The target is a bacterial HicB-like antitoxin domain-containing protein.

Target sequence: MKFPVVVHKDADSDYSVTVPDVPGCFSAGGSFSEALDNVREALALHLEGLVADQEPLPQALEVDAHIDNPDFVGGVWAIVDFDLTPYLGKSVRFNASLPEHLLQRIDERVQKDHRYASRSGFLATAALRELSA

Starting minibinder sequence: SNRPSKLTLYGKDGKDFSFVAHVDLETREAVVEYTLKGREGVLEFEFKSDEEVEDFLRDIPEEIKEKIAQQ

Modelled complex:
């Protein structure tokens, strides 16, 4: 998942990183690169906590959703690609039925759109999106 | 650690200044697309060391404005 993050430079040469779509997730560092590297560890710890507490996983918005927020004025934005797979649990097989034409539309999309590796990948993405609403 | 060698960075300061910086940490180069007071431009940066890259990253808006002023 691609999380927008915003980096601010503090007066004491320290950098801070905020993840707007993951409230309470912060990191810091003595350099820009260090602060940005540390956000990956901060995300991992925060997501582990959400899983342990049985809370919903976050949804990542685009930078454009946050860039005009006055709380982040003066920040430099980056995109952190973070793998959520470890936090979704193990794959489990289940039996379900879908309307025939809906399933055809899903399979057509999977063949046409390389973001979806399989029918299962499409369904997982769709379910995450609906559960985050 | 999974550290990318290429960064795409975004910044905005009101309506008068915005940028997208494409930074390559391996080649120590950056290409910056900016808008300043309605004028668009492109800048290229070459850095001699990782310290120079970090100095650029520390205050990208100032680095852009200084390079514009050198023209």
């Amino acid at each position: 998942m691609k999380f927008p993050v915003v980096v601010h430079k503090d007066a004491d040469s320290d950098y801070s990183v905020t993840v707007p779509d993951v409230p309470g997730c912060f990191s810091a560092g003595g350099s820009f690169s260090e602060a940005l590297d540390n956000v990956r560890e901060a995300l991992a710890l925060h997501l582990e906590g959400l899983v342990a507490d049985q809370e919903p996983l976050p949804q990542a918005l685009e930078v454009d959703a946050h860039i005009d927020n006055p709380d982040f004025v003066g920040g430099v934005w980056a995109i952190v690609d973070f793998d959520l797979t470890p936090y979704l649990g193990k794959s489990v097989r289940f039996n379900a039925s879908l309307p025939e034409h809906l399933l055809q539309r899903i399979d057509e999309r999977v063949q046409k759109d390389h973001r979806y590796a399989s029918r299962s990948g499409f369904l997982a993405t769709a379910a995450l999106r609906e559960l985050s609403a | 650690s999974n550290r990318p060698s290429k960064l795409t960075l975004y910044g905005k300061d009101g309506k008068d200044f915005s940028f997208v910086a494409h930074v390559d940490l391996e080649t120590r180069e950056a290409v910056v697309e900016y808008t300043l007071k309605g004028r668009e431009g492109v800048l290229e940066f070459e850095f001699k060391s990782d310290e120079e890259v970090e100095d650029f990253l520390r205050d990208i808006p100032e680095e852009i404005k200084e390079k514009i002023a050198q023209q």

Every structure and binding effect we discuss is computed, not measured.

## Variant 1

We begin with p.Leu9Phe and p.Tyr10Ile in the binder, and predicted affinity falls sharply. In the starting design, our first template, Leu9 nestles against target Phe32, Val76 and Ala78, while Tyr10 lies against target Trp77 and hydrogen-bonds to it, backbone to backbone. The variant has no reliable placement on the target. Phenylalanine may crowd the hydrophobic patch, or isoleucine may cover Trp77 poorly.

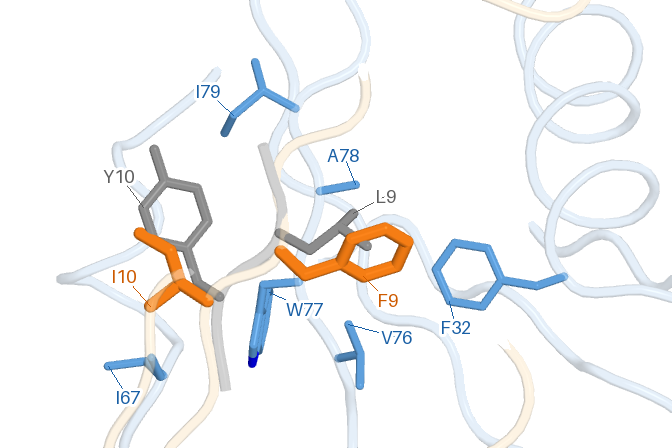
Here are p.Leu9Phe and p.Tyr10Ile on the template's pose, with old side chains gray, new ones orange, and target residues, including Phe32, Val76 and Trp77, blue. Throughout, dashed lines are the polar contacts of just the one model drawn; the text counts only contacts that most of the models share.

## Variant 2

Next, p.Asn2Ala with p.Ile60Thr ranks far worse. Binder Asn2 has no stable target contact and Ile60 only grazes target Val76, yet the variant cannot be placed confidently. Polar threonine might disturb hydrophobic packing, but these contacts explain little.

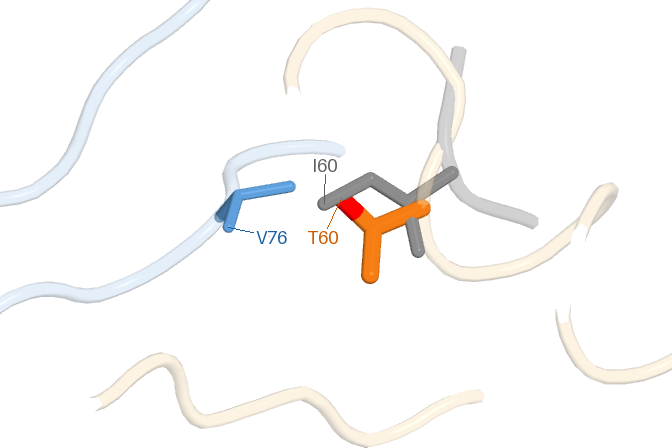
We see p.Ile60Thr beside target Val76.

## Variant 3

The pair p.Arg3Leu and p.Glu54Arg is predicted to weaken binding greatly. In the template, Arg3 forms a salt bridge with target Asp37, and Glu54 hydrogen-bonds to the backbone of target Phe32. Leucine has no charge, and arginine cannot replace glutamate as an acceptor. Either loss could explain why no convincing complex emerges.

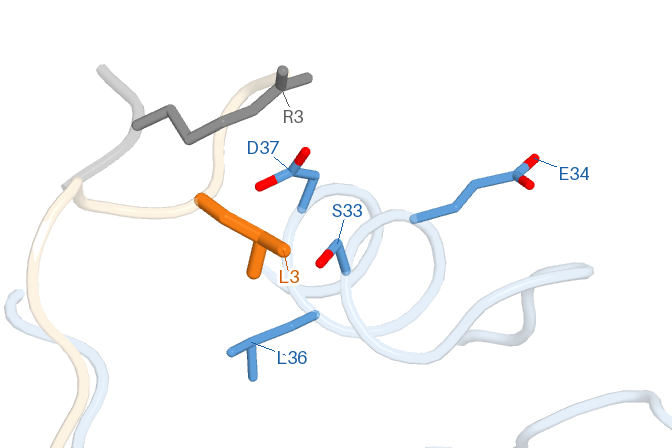
On the template's pose, p.Arg3Leu appears near target Ser33 and Asp37.

## Variant 4

With p.Tyr10Trp and p.Leu57Tyr, predicted binding is much reduced. Both enlarge side chains that already meet the target: Tyr10 at target Trp77, and Leu57, in the binder's first helix, at target Phe32. The binding mode becomes uncertain, perhaps because the extra bulk does not fit.

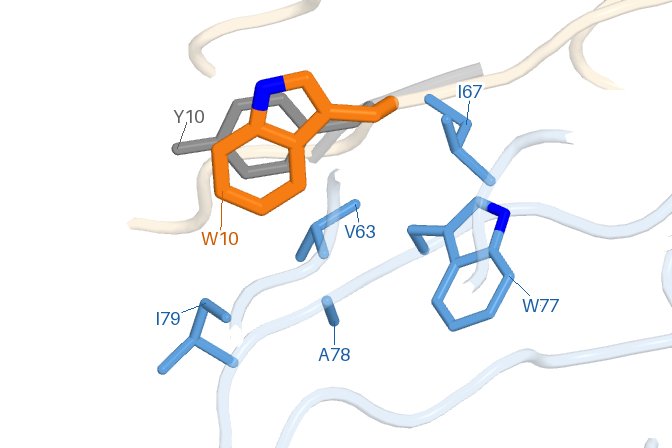
This is p.Tyr10Trp among target Val63, Trp77 and Ile79.

## Variant 5

Combining p.Asn2Trp and p.Leu57Ile is computed to be highly unfavorable. The first puts a large ring in a binder loop, and the second moves the branch point of the side chain touching target Phe32. Shape may matter at position 57, but without a dependable complex we cannot separate the two.

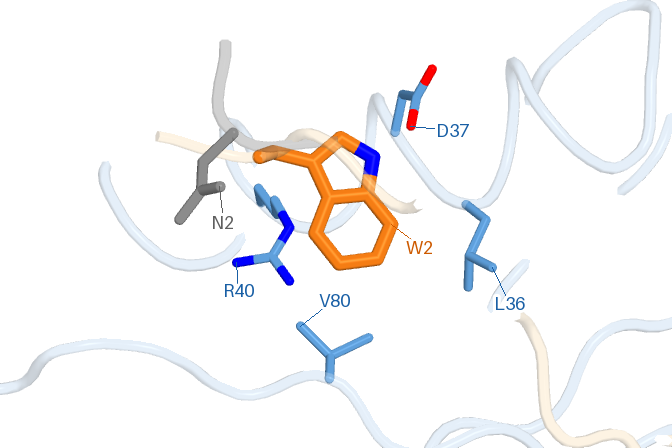
Overlaid on the template's pose, p.Asn2Trp is shown with target Leu36, Asp37 and Arg40.

## Variant 6

Now we take p.Leu25Tyr and p.Gln70Glu, and predicted affinity rises. Binder Leu25, in a loop, has no steady partner, whereas tyrosine hydrogen-bonds to target Ser33. Binder Glu54 also gains hydrogen bonds to that serine's backbone and side chain, and binder Leu7 meets target Leu36. Position 70 stays out of contact, so the new hydroxyl is a plausible contributor, though it is not tested alone. Both mutations enter the template.

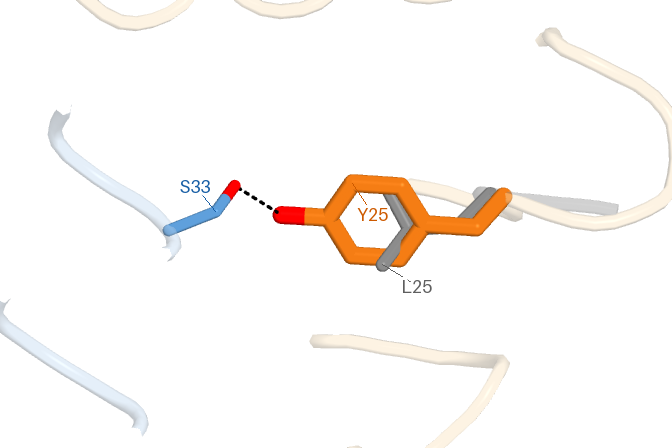
Here p.Leu25Tyr is drawn with target Ser33.

## Variant 7

Adding p.Glu33Asp and p.Leu36Tyr, both in the binder's third strand, is predicted to strengthen binding. Neither position touches the target consistently, before or after, so the contacts do not explain the gain. We carry both forward.

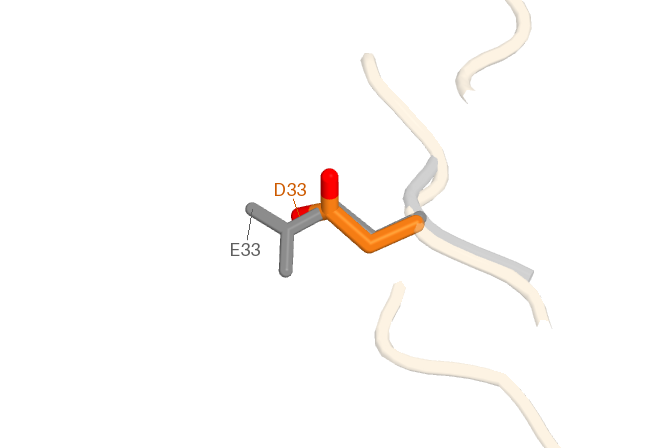
We see p.Glu33Asp, with no target residue near enough to draw.

## Variant 8

The variant with p.Leu7Arg and p.Glu54Met ranks far below this template. It puts a charge where binder Leu7 meets the hydrophobic target Leu36, and removes the carboxylate that hydrogen-bonds to target Phe32 and Ser33. Either mismatch could account for the lack of a credible bound structure.

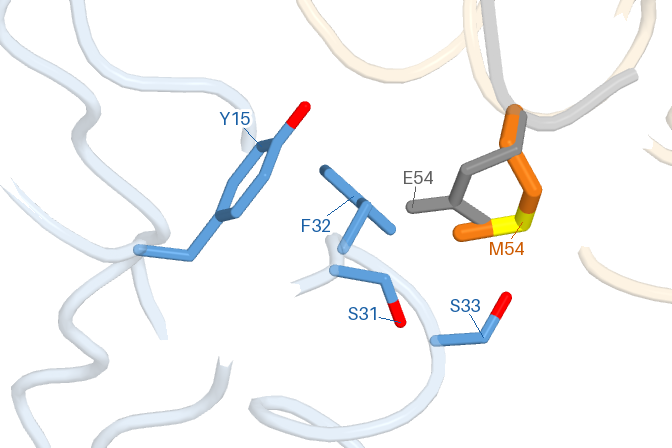
On the template's pose, p.Glu54Met sits by target Ser31, Phe32 and Ser33.

## Variant 9

For p.Tyr25His with p.Leu57Phe, predicted affinity falls steeply. Histidine is shorter than tyrosine and may not reach target Ser33, while phenylalanine may fit target Phe32 less neatly than leucine does. These remain inferences, since the variant's placement is unresolved.

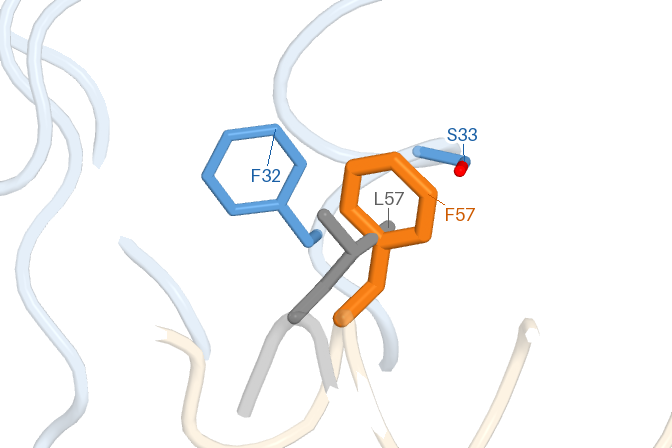
This view shows p.Leu57Phe with target Phe32 and Ser33.

## Variant 10

Together, p.Lys12Met and p.Arg58Val are computed to be very unfavorable. Template Lys12 rests against target Ile67 and forms a salt bridge with target Asp68, while Arg58 leans on target Tyr15. Methionine gives up the charge and valine the reach, which may be why no clear binding mode remains.

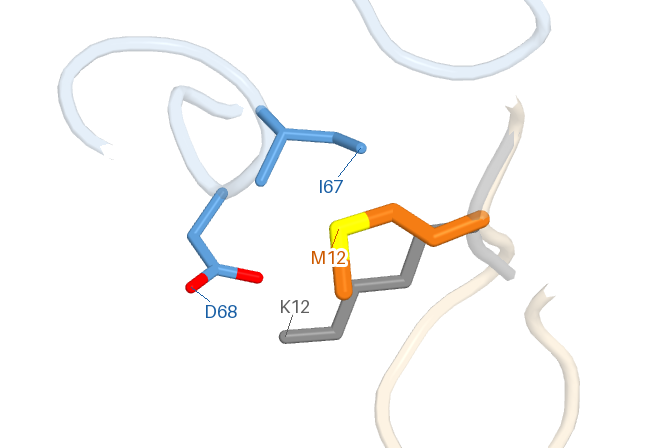
Laid onto the template's pose, p.Lys12Met appears beside target Ile67 and Asp68.

## Variant 11

Predicted binding is greatly reduced by p.Thr8Tyr with p.Tyr25Leu. Binder Thr8 only skims target Trp77, Ala78 and Ile79, and restoring Leu25 removes the hydroxyl that bonds to target Ser33. The variant cannot be positioned reliably. Because the starting design forms a modelled interface with Leu25, the reversal may not be the whole explanation.

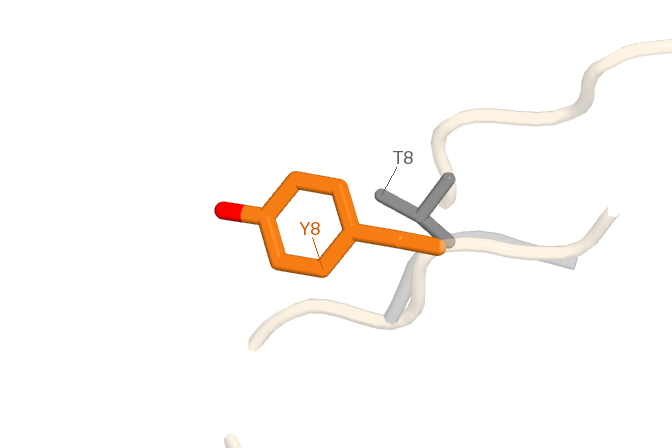
Here is p.Thr8Tyr on the template's pose, with no target residue close enough to show.

## Variant 12

Pairing p.Glu54Gln with p.Ile60Thr ranks far worse. Glutamine keeps glutamate's length, but its neutral amide is probably a poorer acceptor for target Phe32 and Ser33. No trustworthy complex results. However, the threonine near target Val76 also appears in variant 2, so we cannot single out glutamine.

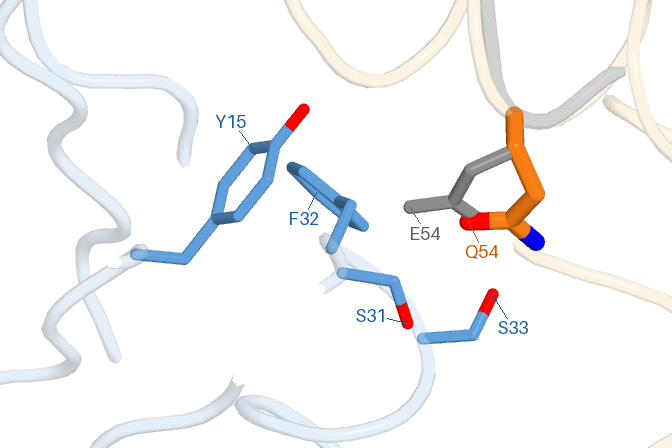
The overlay on the template's pose shows p.Glu54Gln near target Phe32 and Ser33.

## Variant 13

The mutations p.Lys12Leu and p.Glu54Gln are predicted to weaken binding severely. Ile60 is intact this time, but the binder loses both the positive charge facing target Asp68 and the negative charge facing target Phe32 and Ser33. Its placement becomes uncertain, suggesting that at least one of these polar anchors matters.

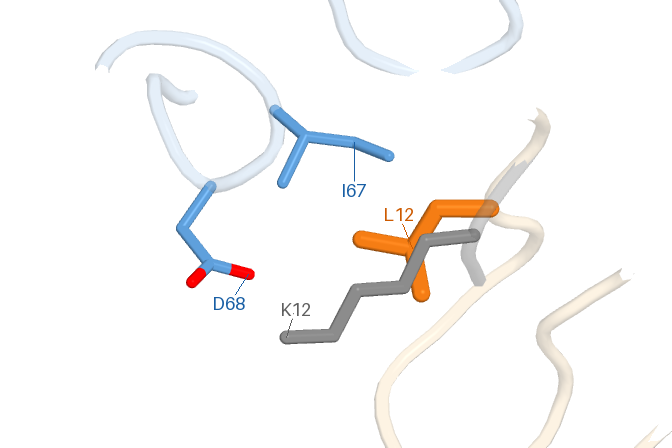
We see p.Lys12Leu on the template's pose, next to target Ile67 and Asp68.

## Variant 14

With p.Lys12Arg and p.Glu54Asp, predicted affinity again falls a long way. Both charges survive, yet no well-defined complex does. Aspartate may be too short to reach target Phe32 and Ser33, or arginine's broader tip may sit poorly at target Asp68. Charge alone seems insufficient.

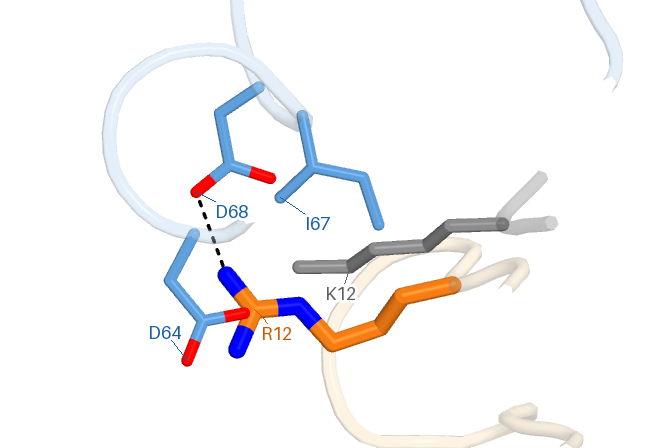
This is p.Lys12Arg with target Asp64, Ile67 and Asp68.

## Variant 15

Introducing p.Glu54Phe and p.Arg58Leu is computed to be strongly unfavorable. A phenyl ring cannot reproduce glutamate's hydrogen bonds to target Phe32 and Ser33, and leucine may fall short of target Tyr15. With this more hydrophobic helix face, the binder has no dependable bound position.

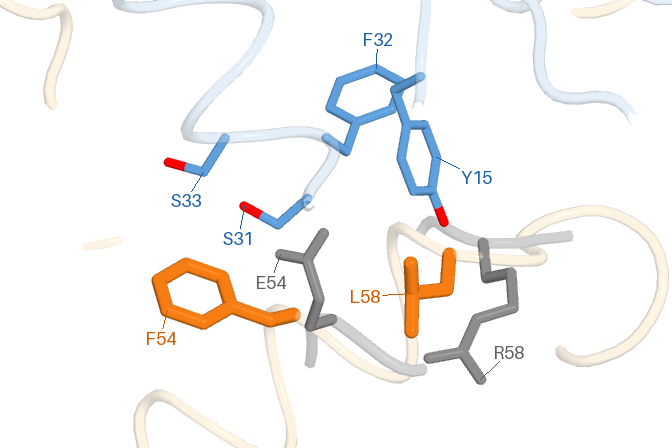
Both p.Glu54Phe and p.Arg58Leu are shown with target Tyr15, Ser31, Phe32 and Ser33.

## Variant 16

Now come p.Ser5Glu and p.Gly11Tyr, and predicted binding is improved. Gly11, in the binder's first strand, only brushes target Ile67 and Gly75, whereas tyrosine lies against target Gly74 and Gly75. Glycines leave the backbone exposed, which plausibly suits a flat ring. Elsewhere, binder Leu7 gains contact with target Phe32, and target Val76 exchanges binder Phe19 for Pro61 as a partner. Position 5 makes no lasting contact either way, though we cannot exclude a contribution. Both mutations join the template.

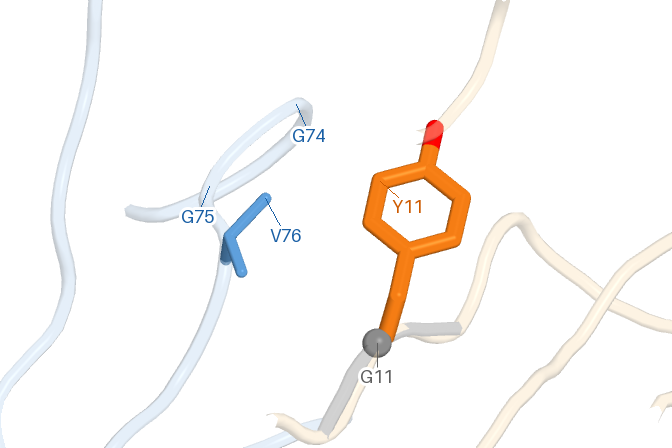
Here p.Gly11Tyr is drawn with target Gly74, Gly75 and Val76.

## Variant 17

The combination of p.Tyr10Met and p.Arg58Tyr ranks worse. Methionine keeps Tyr10's contacts with target Val63 and Trp77, including the backbone hydrogen bond, and adds target Ala78 and Ile79. Binder position 58 switches from target Tyr15 to target Lys9. Losing the ring at 10 or the arginine at 58 may outweigh the new contacts, and the template stays.

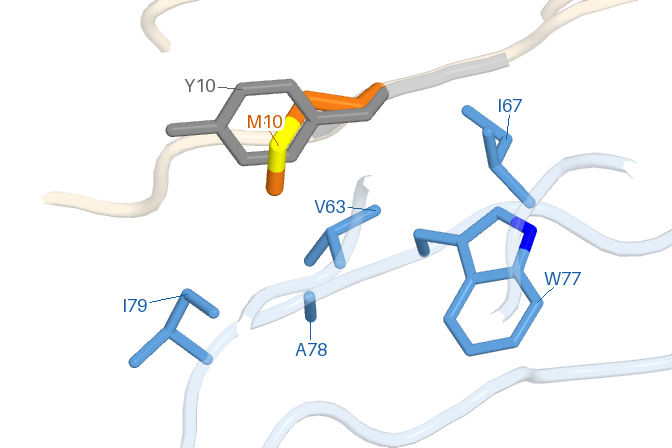
We see p.Tyr10Met among target Val63, Trp77, Ala78 and Ile79.

## The resulting design

The best design is variant 16, which ranks far better than the start. It carries p.Ser5Glu, p.Gly11Tyr, p.Leu25Tyr, p.Glu33Asp, p.Leu36Tyr and p.Gln70Glu, and its interface is predicted with confidence.

Final sequence: SNRPEKLTLYYKDGKDFSFVAHVDYETREAVVDYTYKGREGVLEFEFKSDEEVEDFLRDIPEEIKEKIAEQ

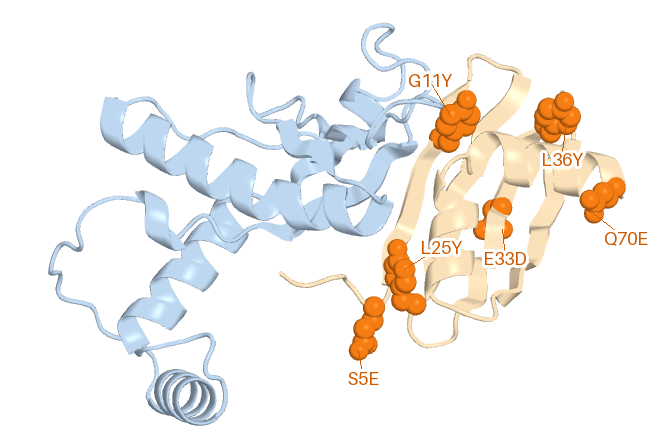
The whole complex shows the target in pale blue and the binder in pale orange, with side chains that differ from the start as orange spheres.

So what does this target want? The predictions favor a binder strand whose backbone pairs with target Trp77 at Tyr10, supported by aliphatic side chains: Leu7, Leu9 and Leu57 around target Phe32, and Leu9, Ile60 and Pro61 at target Val76.

Around that core, they favor well-matched polar groups: Glu54 for target Phe32's backbone and Ser33, Lys12 for target Asp68, and the long Arg58 for target Tyr15. The binder's N-terminal loop also hydrogen-bonds to target Asp37. The improvements all change positions with little or no previous contact, and they include Tyr25 reaching target Ser33 and Tyr11 covering target Gly74 and Gly75.

Because the mutations come in pairs, each single-position lesson is tentative. Still, the predictions argue against replacing Glu54 or Lys12, even conservatively, reshaping Leu9, Tyr10 or Leu57, exchanging Arg58, or making positions 7 and 60 polar. They favor keeping that core and adding contacts at its edges.